Biochemist: Which surface of the target does this antibody Fv cover? The target is a TonB C-terminal domain-containing protein from Polaribacter.

Target: MKKLSIVLVISLMTVFSSFANNNDDKVKEEVNNKLRNKIENLLGDYQNILDNSEEKTSVKFLINRKGEIIVLSVNTNKQNIANYIKTKLNYKRTAIKNVKFLKAYTLPIKFVKE

Starting antibody: VH: QVQLVQSGAEVKKPGSSVKVSCRASGGTSSNLDVSWVRQAPGQGLEWMGGISSSLDITHYAQKFQGRVTITADASTSTAYMELSSLRSEDTAVYYCARREDDSGPGDSFPWDELDYWGQGTLVTVSS VL: AIRMTQSPSSVSASVGDRVTITCRASQSIRILLAWYQQKPGKAPKLLIYSASALQSGVPSRFSGSGSGTDFTLTISSLQPEDFATYYCQQYYFGPPTFGPGTKVDIK

Backbone model:
């Protein structure tokens, strides 16, 4: 079984500046987690594109008003890595309620060899 | 609502350095991601560089490479921009700015669209 | 770096006028363009992101359009508080770059 390890440089320092319960913040966090999970699943098994080491990159994307992932750029000079990410993500429907449209995000991606 | 509060105006001599601070408050995110943008008198806006503590990235505009250092101290929610070897052409208002941190499926880069701006710090370089 | 130009450099207009400002990029930036308003002595304020998305709290008389290399900002009915300098900014590739600004003055 090959381990898929896609994510991760979110260094969250937890600063609690508000003690009020905020339903909008809970909805936003849930949507973001669902979208992150969707992207991870779409990227799938990437081992064949790795030469002999891990690859660190990032993808800039937004969700269009149809709910589709639009890949805007991939931060790598390796064309095969960029094409893999574009092929797996571009125009894929998220089917996630309450997603924020037209806001661009940059998702760090770490492809781990093994 | 996030507020960005910068250190006060400074008068500097050529050849010296200046370090401008930018303190973030009022937000719910612990991420300290900011861009630094300057504006010389009567001129437009010029991006200098930015830091994303969540992505562990610091990036500088080529024009300032080697003279600018951008850092962040998450424990005090404060970012810093230090510009060395000052010239009279460095006289400008220096802004820190950041995108709203939506905690999206990835992080927003601080050099994307800039929702929040500090009040600006006038740095005057004169002999 | 991607060069941004703006047209006109200045415009004189009256309250109630429709004002249109153009921004051009030296290469395609898809829709990753922001518009800012800046009043003298103040920090810029974000109006529009992703070419056409209105920032929260910005009056609906502001609108943006365009994709690729050509973009417009439109103020449908100019108000006294809209006299300011307007900047576009690309954030598609490389270091973000600003246009030179368009000053909107009272006629």
């Amino acid at each position: 079984m090959k381990k898929l390890s896609i994510v991760l440089v979110i260094s969250l320092m937890t600063v609690f500046s508000s003690f009020a319960n905020n339903n909008d913040d809970k909805v936003k966090e849930e949507v973001n987690n669902k979208l992150r999970n969707k992207i991870e699943n779409l990227l799938g098994d990437y081992q064949n594109i790795l030469d002999n080491s891990e690859e660190k990159t990032s993808v800039k994307f937004l969700i269009n008003r149809k709910g589709e992932i639009i890949v805007l750029s991939v931060n790598t000079n390796k064309q095969n890595i960029a094409n893999y990410i574009k092929t797996k993500l571009n125009y894929k429907r998220t089917a996630i309620k309450n997603v924020k449209f037209l806001k661009a995000y940059t998702l760090p991606i770490k492809f781990v060899k093994e | 609502q996030v507020q960005l509060v910068q250190s006060g105006a400074e008068v500097k001599k050529p050849g010296s350095s200046v370090k401008v601070s930018c303190r973030a408050s009022g937000g719910t995110s612990s991420n300290l991601d900011v861009s630094w943008v300057r504006q010389a008198p009567g001129q437009g806006l010029e991006w200098m560089g930015g830091i994303s503590s969540s992505l562990d990235i610091t990036h500088y505009a080529q024009k300032f490479q080697g003279r600018v250092t951008i850092t962040a101290d998450a424990s005090t929610s404060t970012a810093y921009m230090e510009l060395s070897s000052l010239r009279s052409e460095d006289t400008a208002v220096y802004y820190c700015a950041r995108r709203e941190d939506d905690s999206g499926p990835g992080d927003s880069f601080p050099w994307d669209e800039l929702d929040y701006w500090g009040q600006g710090t006038l740095v005057t370089v004169s002999s | 770096a991607i060069r941004m130009t703006q047209s006109p450099s200045s415009v004189s207009a009256s309250v109630g006028d429709r004002v249109t400002i153009t921004c051009r990029a030296s290469q395609s930036i898809r829709i990753l363009l922001a518009w800012y308003q800046q009043k003298p002595g103040k920090a810029p304020k974000l109006l529009i992101y992703s070419a056409s998305a209105l920032q929260s709290g910005v009056p609906s008389r502001f609108s943006g359009s365009g994709s690729g290399t050509d973009f417009t900002l439109t103020i449908s009915s100019l108000q006294p508080e809209d006299f300011a300098t307007y900047y576009c900014q690309q954030y598609y590739f490389g270091p973000p770059t600003f246009g030179p600004g368009t000053k909107v003055d009272i006629k």

Structural biologist: It covers several strands, a lysine-bearing loop and a neighbouring helix. The structures, and which way binding moves with each mutation, are computed predictions that no measurement has confirmed. Numbering runs sequentially along each chain, not by an antibody scheme. I call antibody residues heavy or light; all others are the target's. The parent is the best design so far.

Biochemist: Is predicted binding tighter or looser after heavy N31F/D102F?

Structural biologist: Neither, really, so the parent stays. Heavy position 31 has no lasting contact either way. Heavy D102 forms salt bridges with target K28 and K100 and a hydrogen bond to Y105, whereas phenylalanine only grazes N32. The contacts don't explain why that loss is tolerated.

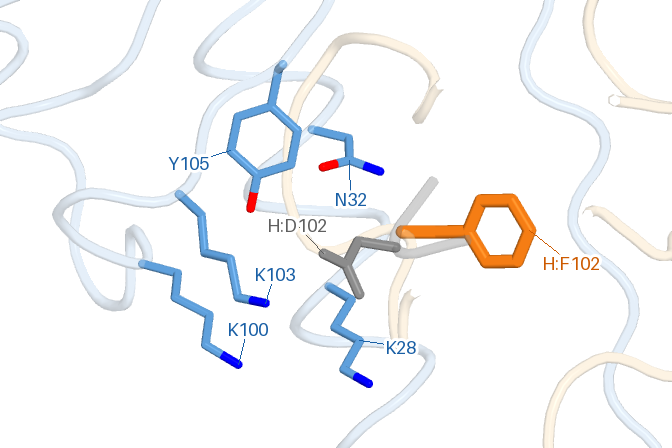
Heavy D102F near target K28, N32, K100 and Y105, with the old side chain gray, the new one orange and target residues blue. Only one of the repeated predictions is pictured each time, with dashes for its possible hydrogen bonds; the description keeps to bonds found in a majority of the models.

Biochemist: In what direction, if any, would heavy D102N move binding?

Structural biologist: Downward, by prediction. Asparagine lacks the charge behind those salt bridges, and the variant cannot be placed reliably. Yet the phenylalanine variant also lacks it and holds level, so charge alone is no explanation.

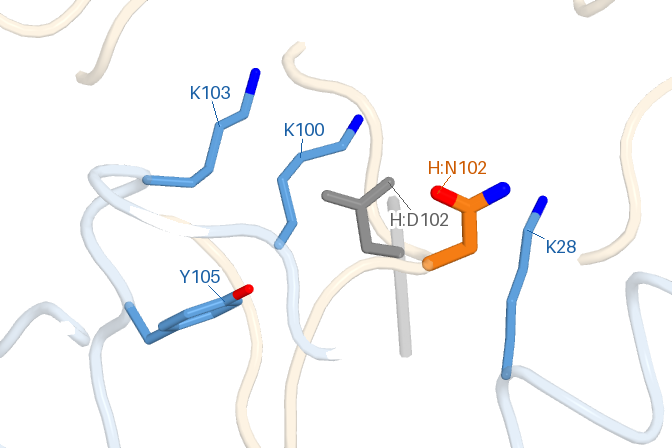
Heavy D102N beside target K28, K100, K103 and Y105.

Biochemist: Would heavy R99P/P105G bind any differently from the parent?

Structural biologist: Yes, more weakly in the model, with no dependable pose. Heavy R99 lies against target K103 and hydrogen-bonds to the A104 backbone, while heavy P105 nestles among L35, R36, F61 and Y105. Both mutations could reshape heavy CDR3, and I can't divide the blame.

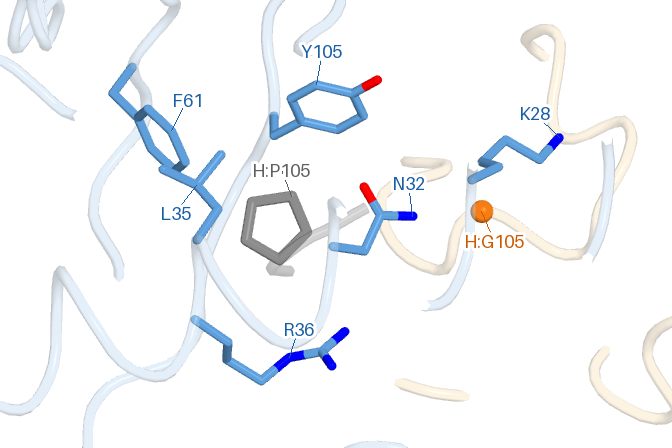
Heavy P105G, overlaid on the parent's pose, with target L35, R36, F61 and Y105.

Biochemist: Tighter or looser with heavy G26V/S103A?

Structural biologist: Neither, as computed, so it isn't kept. Heavy position 26 makes no stable contact before or after. Heavy 103 exchanges a backbone hydrogen bond to target N32 for packing against K28, and heavy D102 gains a salt bridge to K103, perhaps an even trade overall.

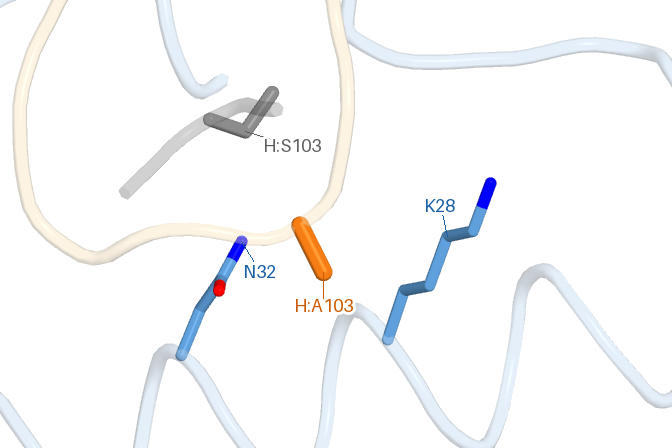
Heavy S103A near target K28 and N32, with the parent overlaid on the new pose.

Biochemist: Which way, if any, does heavy R99F move predicted binding?

Structural biologist: Downward, and its placement is uncertain. Removing a positive charge beside target K103 might sound helpful, but arginine's hydrogen bond to A104, or its influence on the loop, may outweigh the repulsion.

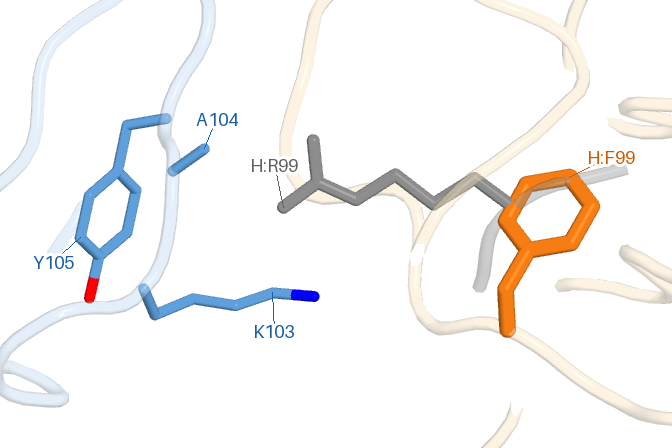
Heavy R99F beside target K103, A104 and Y105.

Biochemist: Would light P96A make any difference?

Structural biologist: Yes, it is predicted to bind more strongly, and becomes the parent. Neither residue at this light CDR3 position steadily touches the target, so contacts don't explain the gain. Removing proline's ring might let the loop settle differently.

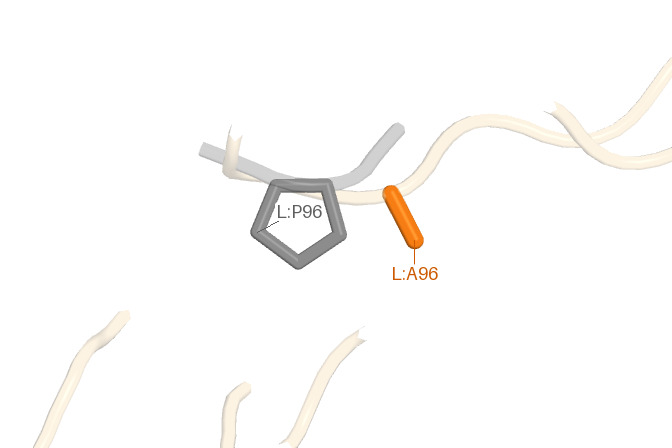
Light P96A, with no target residue close enough to draw.

Biochemist: Does heavy S29L/R99N tighten or loosen the modelled binding?

Structural biologist: It loosens it greatly, leaving no trustworthy pose. Heavy S29 only brushes target S17, whereas heavy R99 engages K103 and A104. Given the earlier replacements I suspect the arginine, though this pair doesn't isolate it.

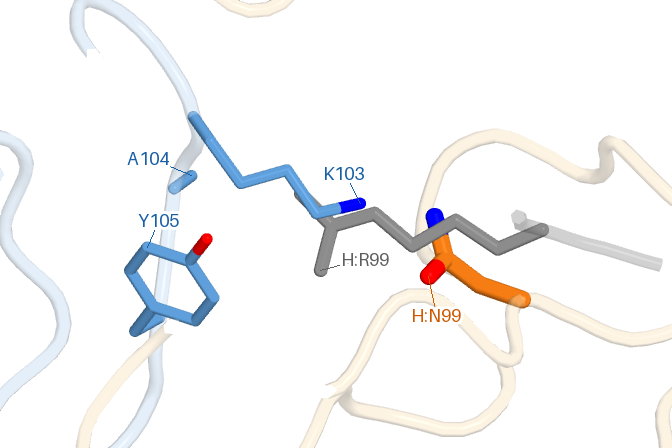
Heavy R99N with target K103, A104 and Y105.

Biochemist: Where would heavy G104D with light Y92G take binding?

Structural biologist: Sharply downward in the prediction. In the parent, the heavy G104 backbone hydrogen-bonds to target N32, and light Y92 rests on L72 and S73, bonding to the L72 backbone. The new contacts are uncertain. Removing glycine may strain one loop, while introducing it strips a side chain from the other.

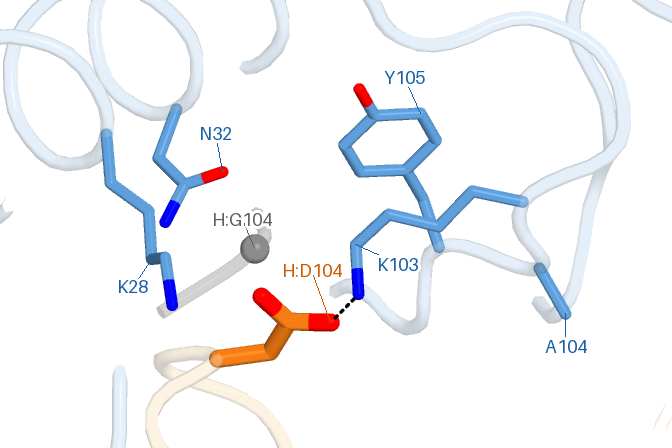
Heavy G104D among target K28, N32, K103 and Y105.

Biochemist: Would heavy S103D/D107Y bind differently from the parent?

Structural biologist: Yes, more strongly by prediction, and both mutations carry forward. Heavy 103 trades its backbone bond to target N32 for salt bridges with K100 and K103. Heavy 107 goes from backbone pairing with T106 to packing along T106, L107 and P108. An acid plausibly suits the lysines, and a ring the less polar strand. But the pose shifts too, with heavy D101 reaching K103 and heavy P105 leaving L35, so neither mutation earns sole credit.

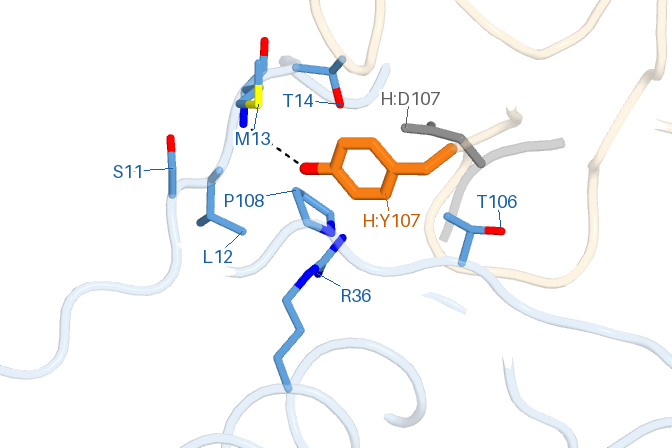
Heavy D107Y with target residues including M13, R36, T106 and P108.

Biochemist: Tighter or looser after heavy P105M with light Y91W?

Structural biologist: Much looser, the model says. Heavy P105 touches target N32 and L107, and methionine adds L35, R36, F61 and Y105. Light Y91 skims K60, while tryptophan leans on A104. However, the antibody moves, separating heavy L55 from P108, heavy D101 from K103 and heavy F109 from S58. Extra bulk may buy local contact at the expense of the wider fit.

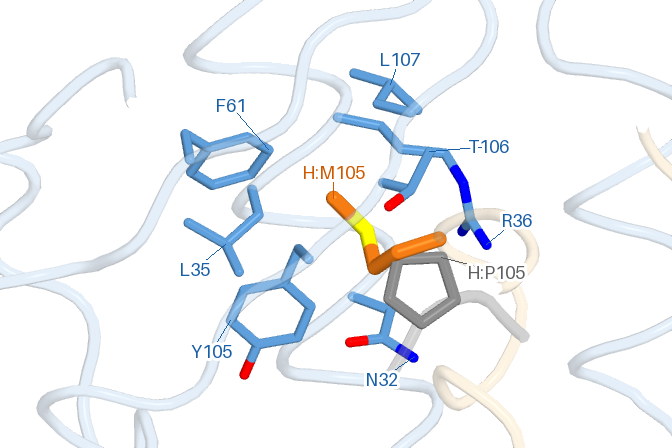
Heavy P105M among target N32, L35, R36, F61, Y105 and L107.

Biochemist: In what direction, if any, does heavy W111H with light S50W send binding?

Structural biologist: Steeply downward, as computed, without a reliable placement. Heavy W111 lies against target N75, and light S50 hydrogen-bonds to the L102 backbone. Histidine offers less packing surface, and tryptophan may not fit where serine does; either could be responsible.

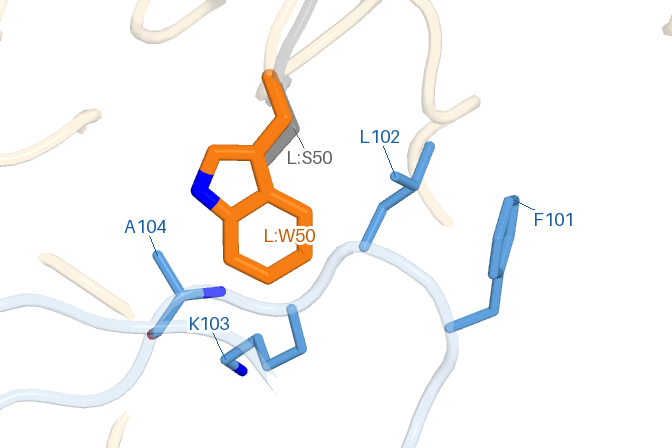
Light S50W, overlaid on the parent's pose, beside target F101, L102, K103 and A104.

Biochemist: Would heavy P105Q alone change binding?

Structural biologist: Yes, it is expected to be weaker. Glutamine keeps the contact with target N32 but loses L107. Elsewhere, heavy D102 gains a salt bridge to K100 while heavy D101 loses its bridge to K103. Proline's compact, rigid ring may be what matters, which fits the glycine and methionine variants too.

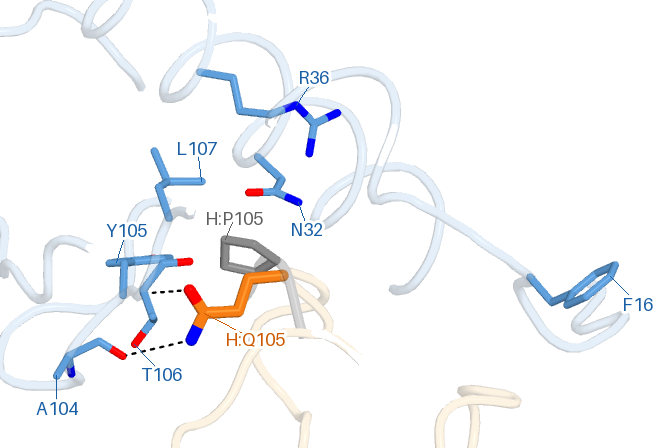
Heavy P105Q near target N32, R36, Y105 and L107.

Biochemist: Is light Y92L predicted to bind tighter or looser?

Structural biologist: Tighter, and it becomes the parent. The tyrosine sits against target S73, whereas leucine meets L72, plausibly a better hydrophobic match. The pose also adjusts: heavy P105 regains L35, and heavy R99 leaves the like-charged K60 to rest on K103, although heavy D101 loses its salt bridge. The benefit may be partly indirect.

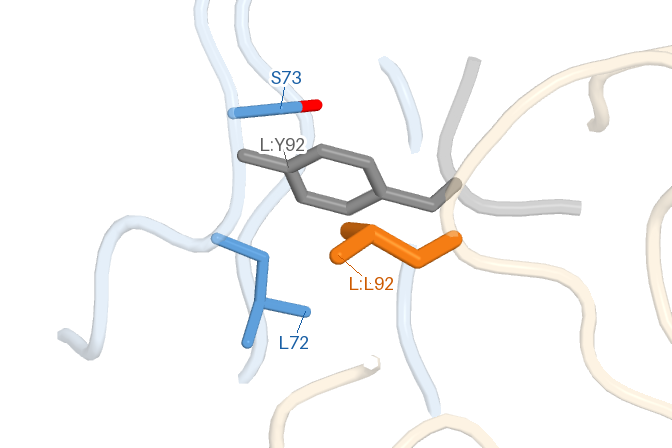
Light Y92L beside target L72 and S73.

Biochemist: Which way would binding go with heavy P105Y and light R30M?

Structural biologist: Far downward, in the model. Heavy P105 fits against target N32, L35, F61 and Y105, with a backbone bond to R36; tyrosine retains only N32. Light M30 still touches L72 but lacks arginine's hydrogen bonds to the V71 and L72 backbone. The antibody shifts, and heavy D103 loses its bridge to K100. Either mutation could account for the drop.

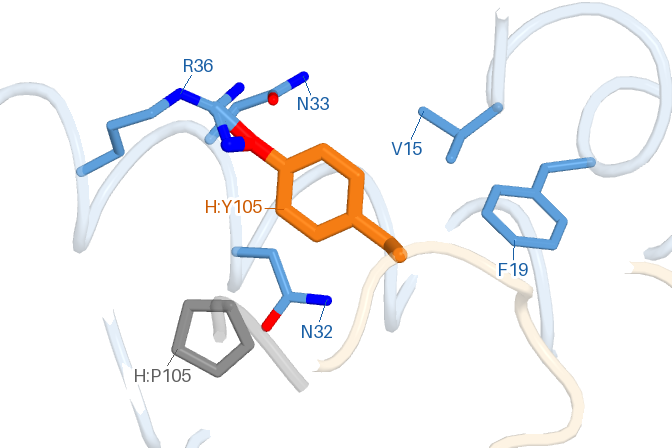
Heavy P105Y near target V15, F19, N32 and R36, with the parent overlaid on the new pose.

Biochemist: Would heavy D103G with light L32Y differ from the parent?

Structural biologist: Yes, predicted binding is far weaker, and the pose is unresolved. Glycine removes the acid bridging target K100 and K103. Light L32 fits against K60 and L72, where tyrosine may be too large. Their effects can't be separated here.

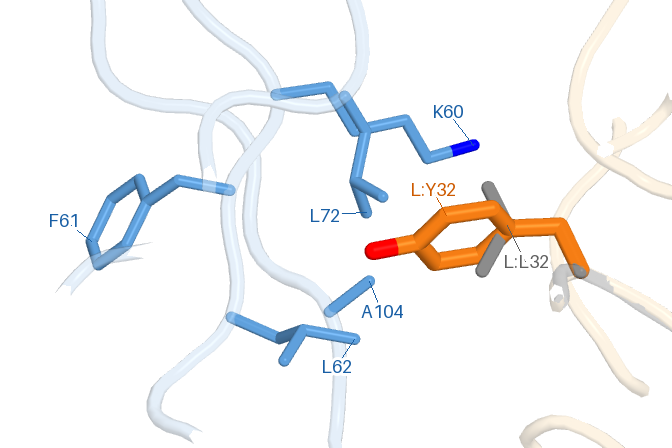
Light L32Y, overlaid on the parent's pose, with target K60, L62, L72 and A104.

Biochemist: Tighter or looser after light L32P?

Structural biologist: Much looser, by prediction. Proline keeps target L72 but loses K60. Heavy R99 and heavy D103 also stop packing against K103, and new contacts from heavy Y107 and heavy F109 apparently don't compensate. Alongside the tyrosine variant, this suggests that leucine's size and shape suit the site.

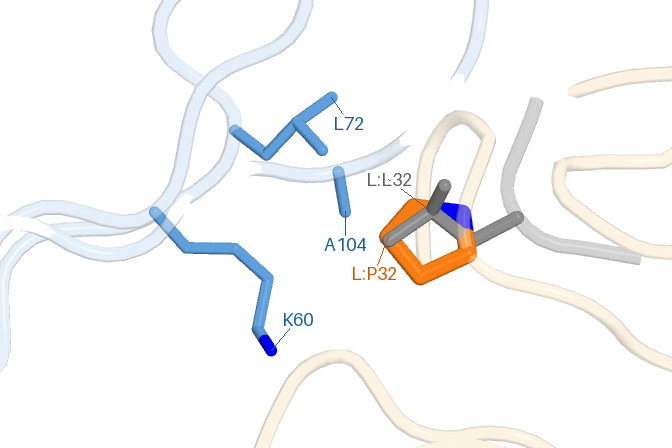
Light L32P beside target K60, L72 and A104.

Biochemist: In what direction, if any, would heavy S53T/F109D move binding?

Structural biologist: Upward, as modelled, and both mutations are kept. Heavy position 53 has no persistent contact in either form. Heavy F109 lies against target K60 and T106, while aspartate makes a salt bridge to K60 and a hydrogen bond to T106. That looks better suited to these polar neighbours, though it isn't tested alone. Meanwhile heavy D102 gains bonds to K103 and Y105, and heavy D103 loses its bridge to K100.

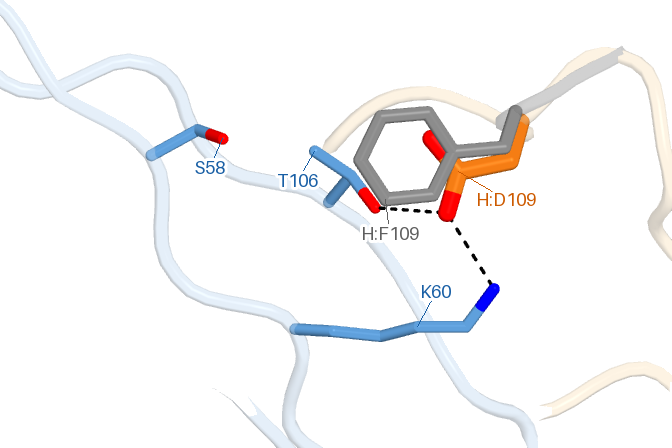
Heavy F109D with target S58, K60 and T106.

Biochemist: Which design comes out best overall?

Structural biologist: That one, carrying heavy S53T/S103D/D107Y/F109D and light Y92L/P96A. It is predicted to bind far better than the start, with a confidently modelled interface.

Its sequence is: VH: QVQLVQSGAEVKKPGSSVKVSCRASGGTSSNLDVSWVRQAPGQGLEWMGGISTSLDITHYAQKFQGRVTITADASTSTAYMELSSLRSEDTAVYYCARREDDDGPGYSDPWDELDYWGQGTLVTVSS VL: AIRMTQSPSSVSASVGDRVTITCRASQSIRILLAWYQQKPGKAPKLLIYSASALQSGVPSRFSGSGSGTDFTLTISSLQPEDFATYYCQQYLFGPATFGPGTKVDIK

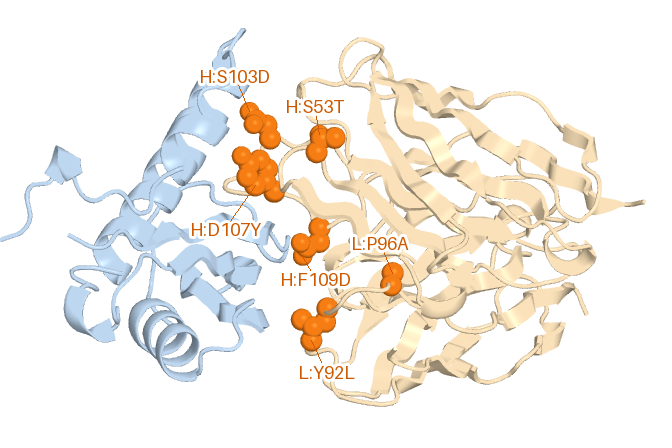
The whole final complex, with the target pale blue, the antibody pale orange and side chains that differ from the start as orange spheres.

Biochemist: So what does this target want from a binder?

Structural biologist: The predictions favor acids facing its lysines: heavy D109 and D112 at target K60, and heavy E100, D102 and E113 at target K103. Heavy D103 stays too, though it ends with only a backbone bond to N32. Charge isn't the whole story, since every variant replacing heavy R99 fares worse despite the neighbouring lysine.

They also favor well-fitted nonpolar side chains: proline at heavy 105 against target L35, F61 and Y105, an aromatic ring at heavy 107 against V15, F16 and P108, and leucines at light 32 and 92 around L72. Light R30 and light S50 supply hydrogen bonds to the target's backbone.

They argue against replacing heavy R99, heavy P105 or light L32. More tentatively, because those mutations come paired, they discourage tryptophan at light 50 or 91, and adding or removing glycines in the contact loops.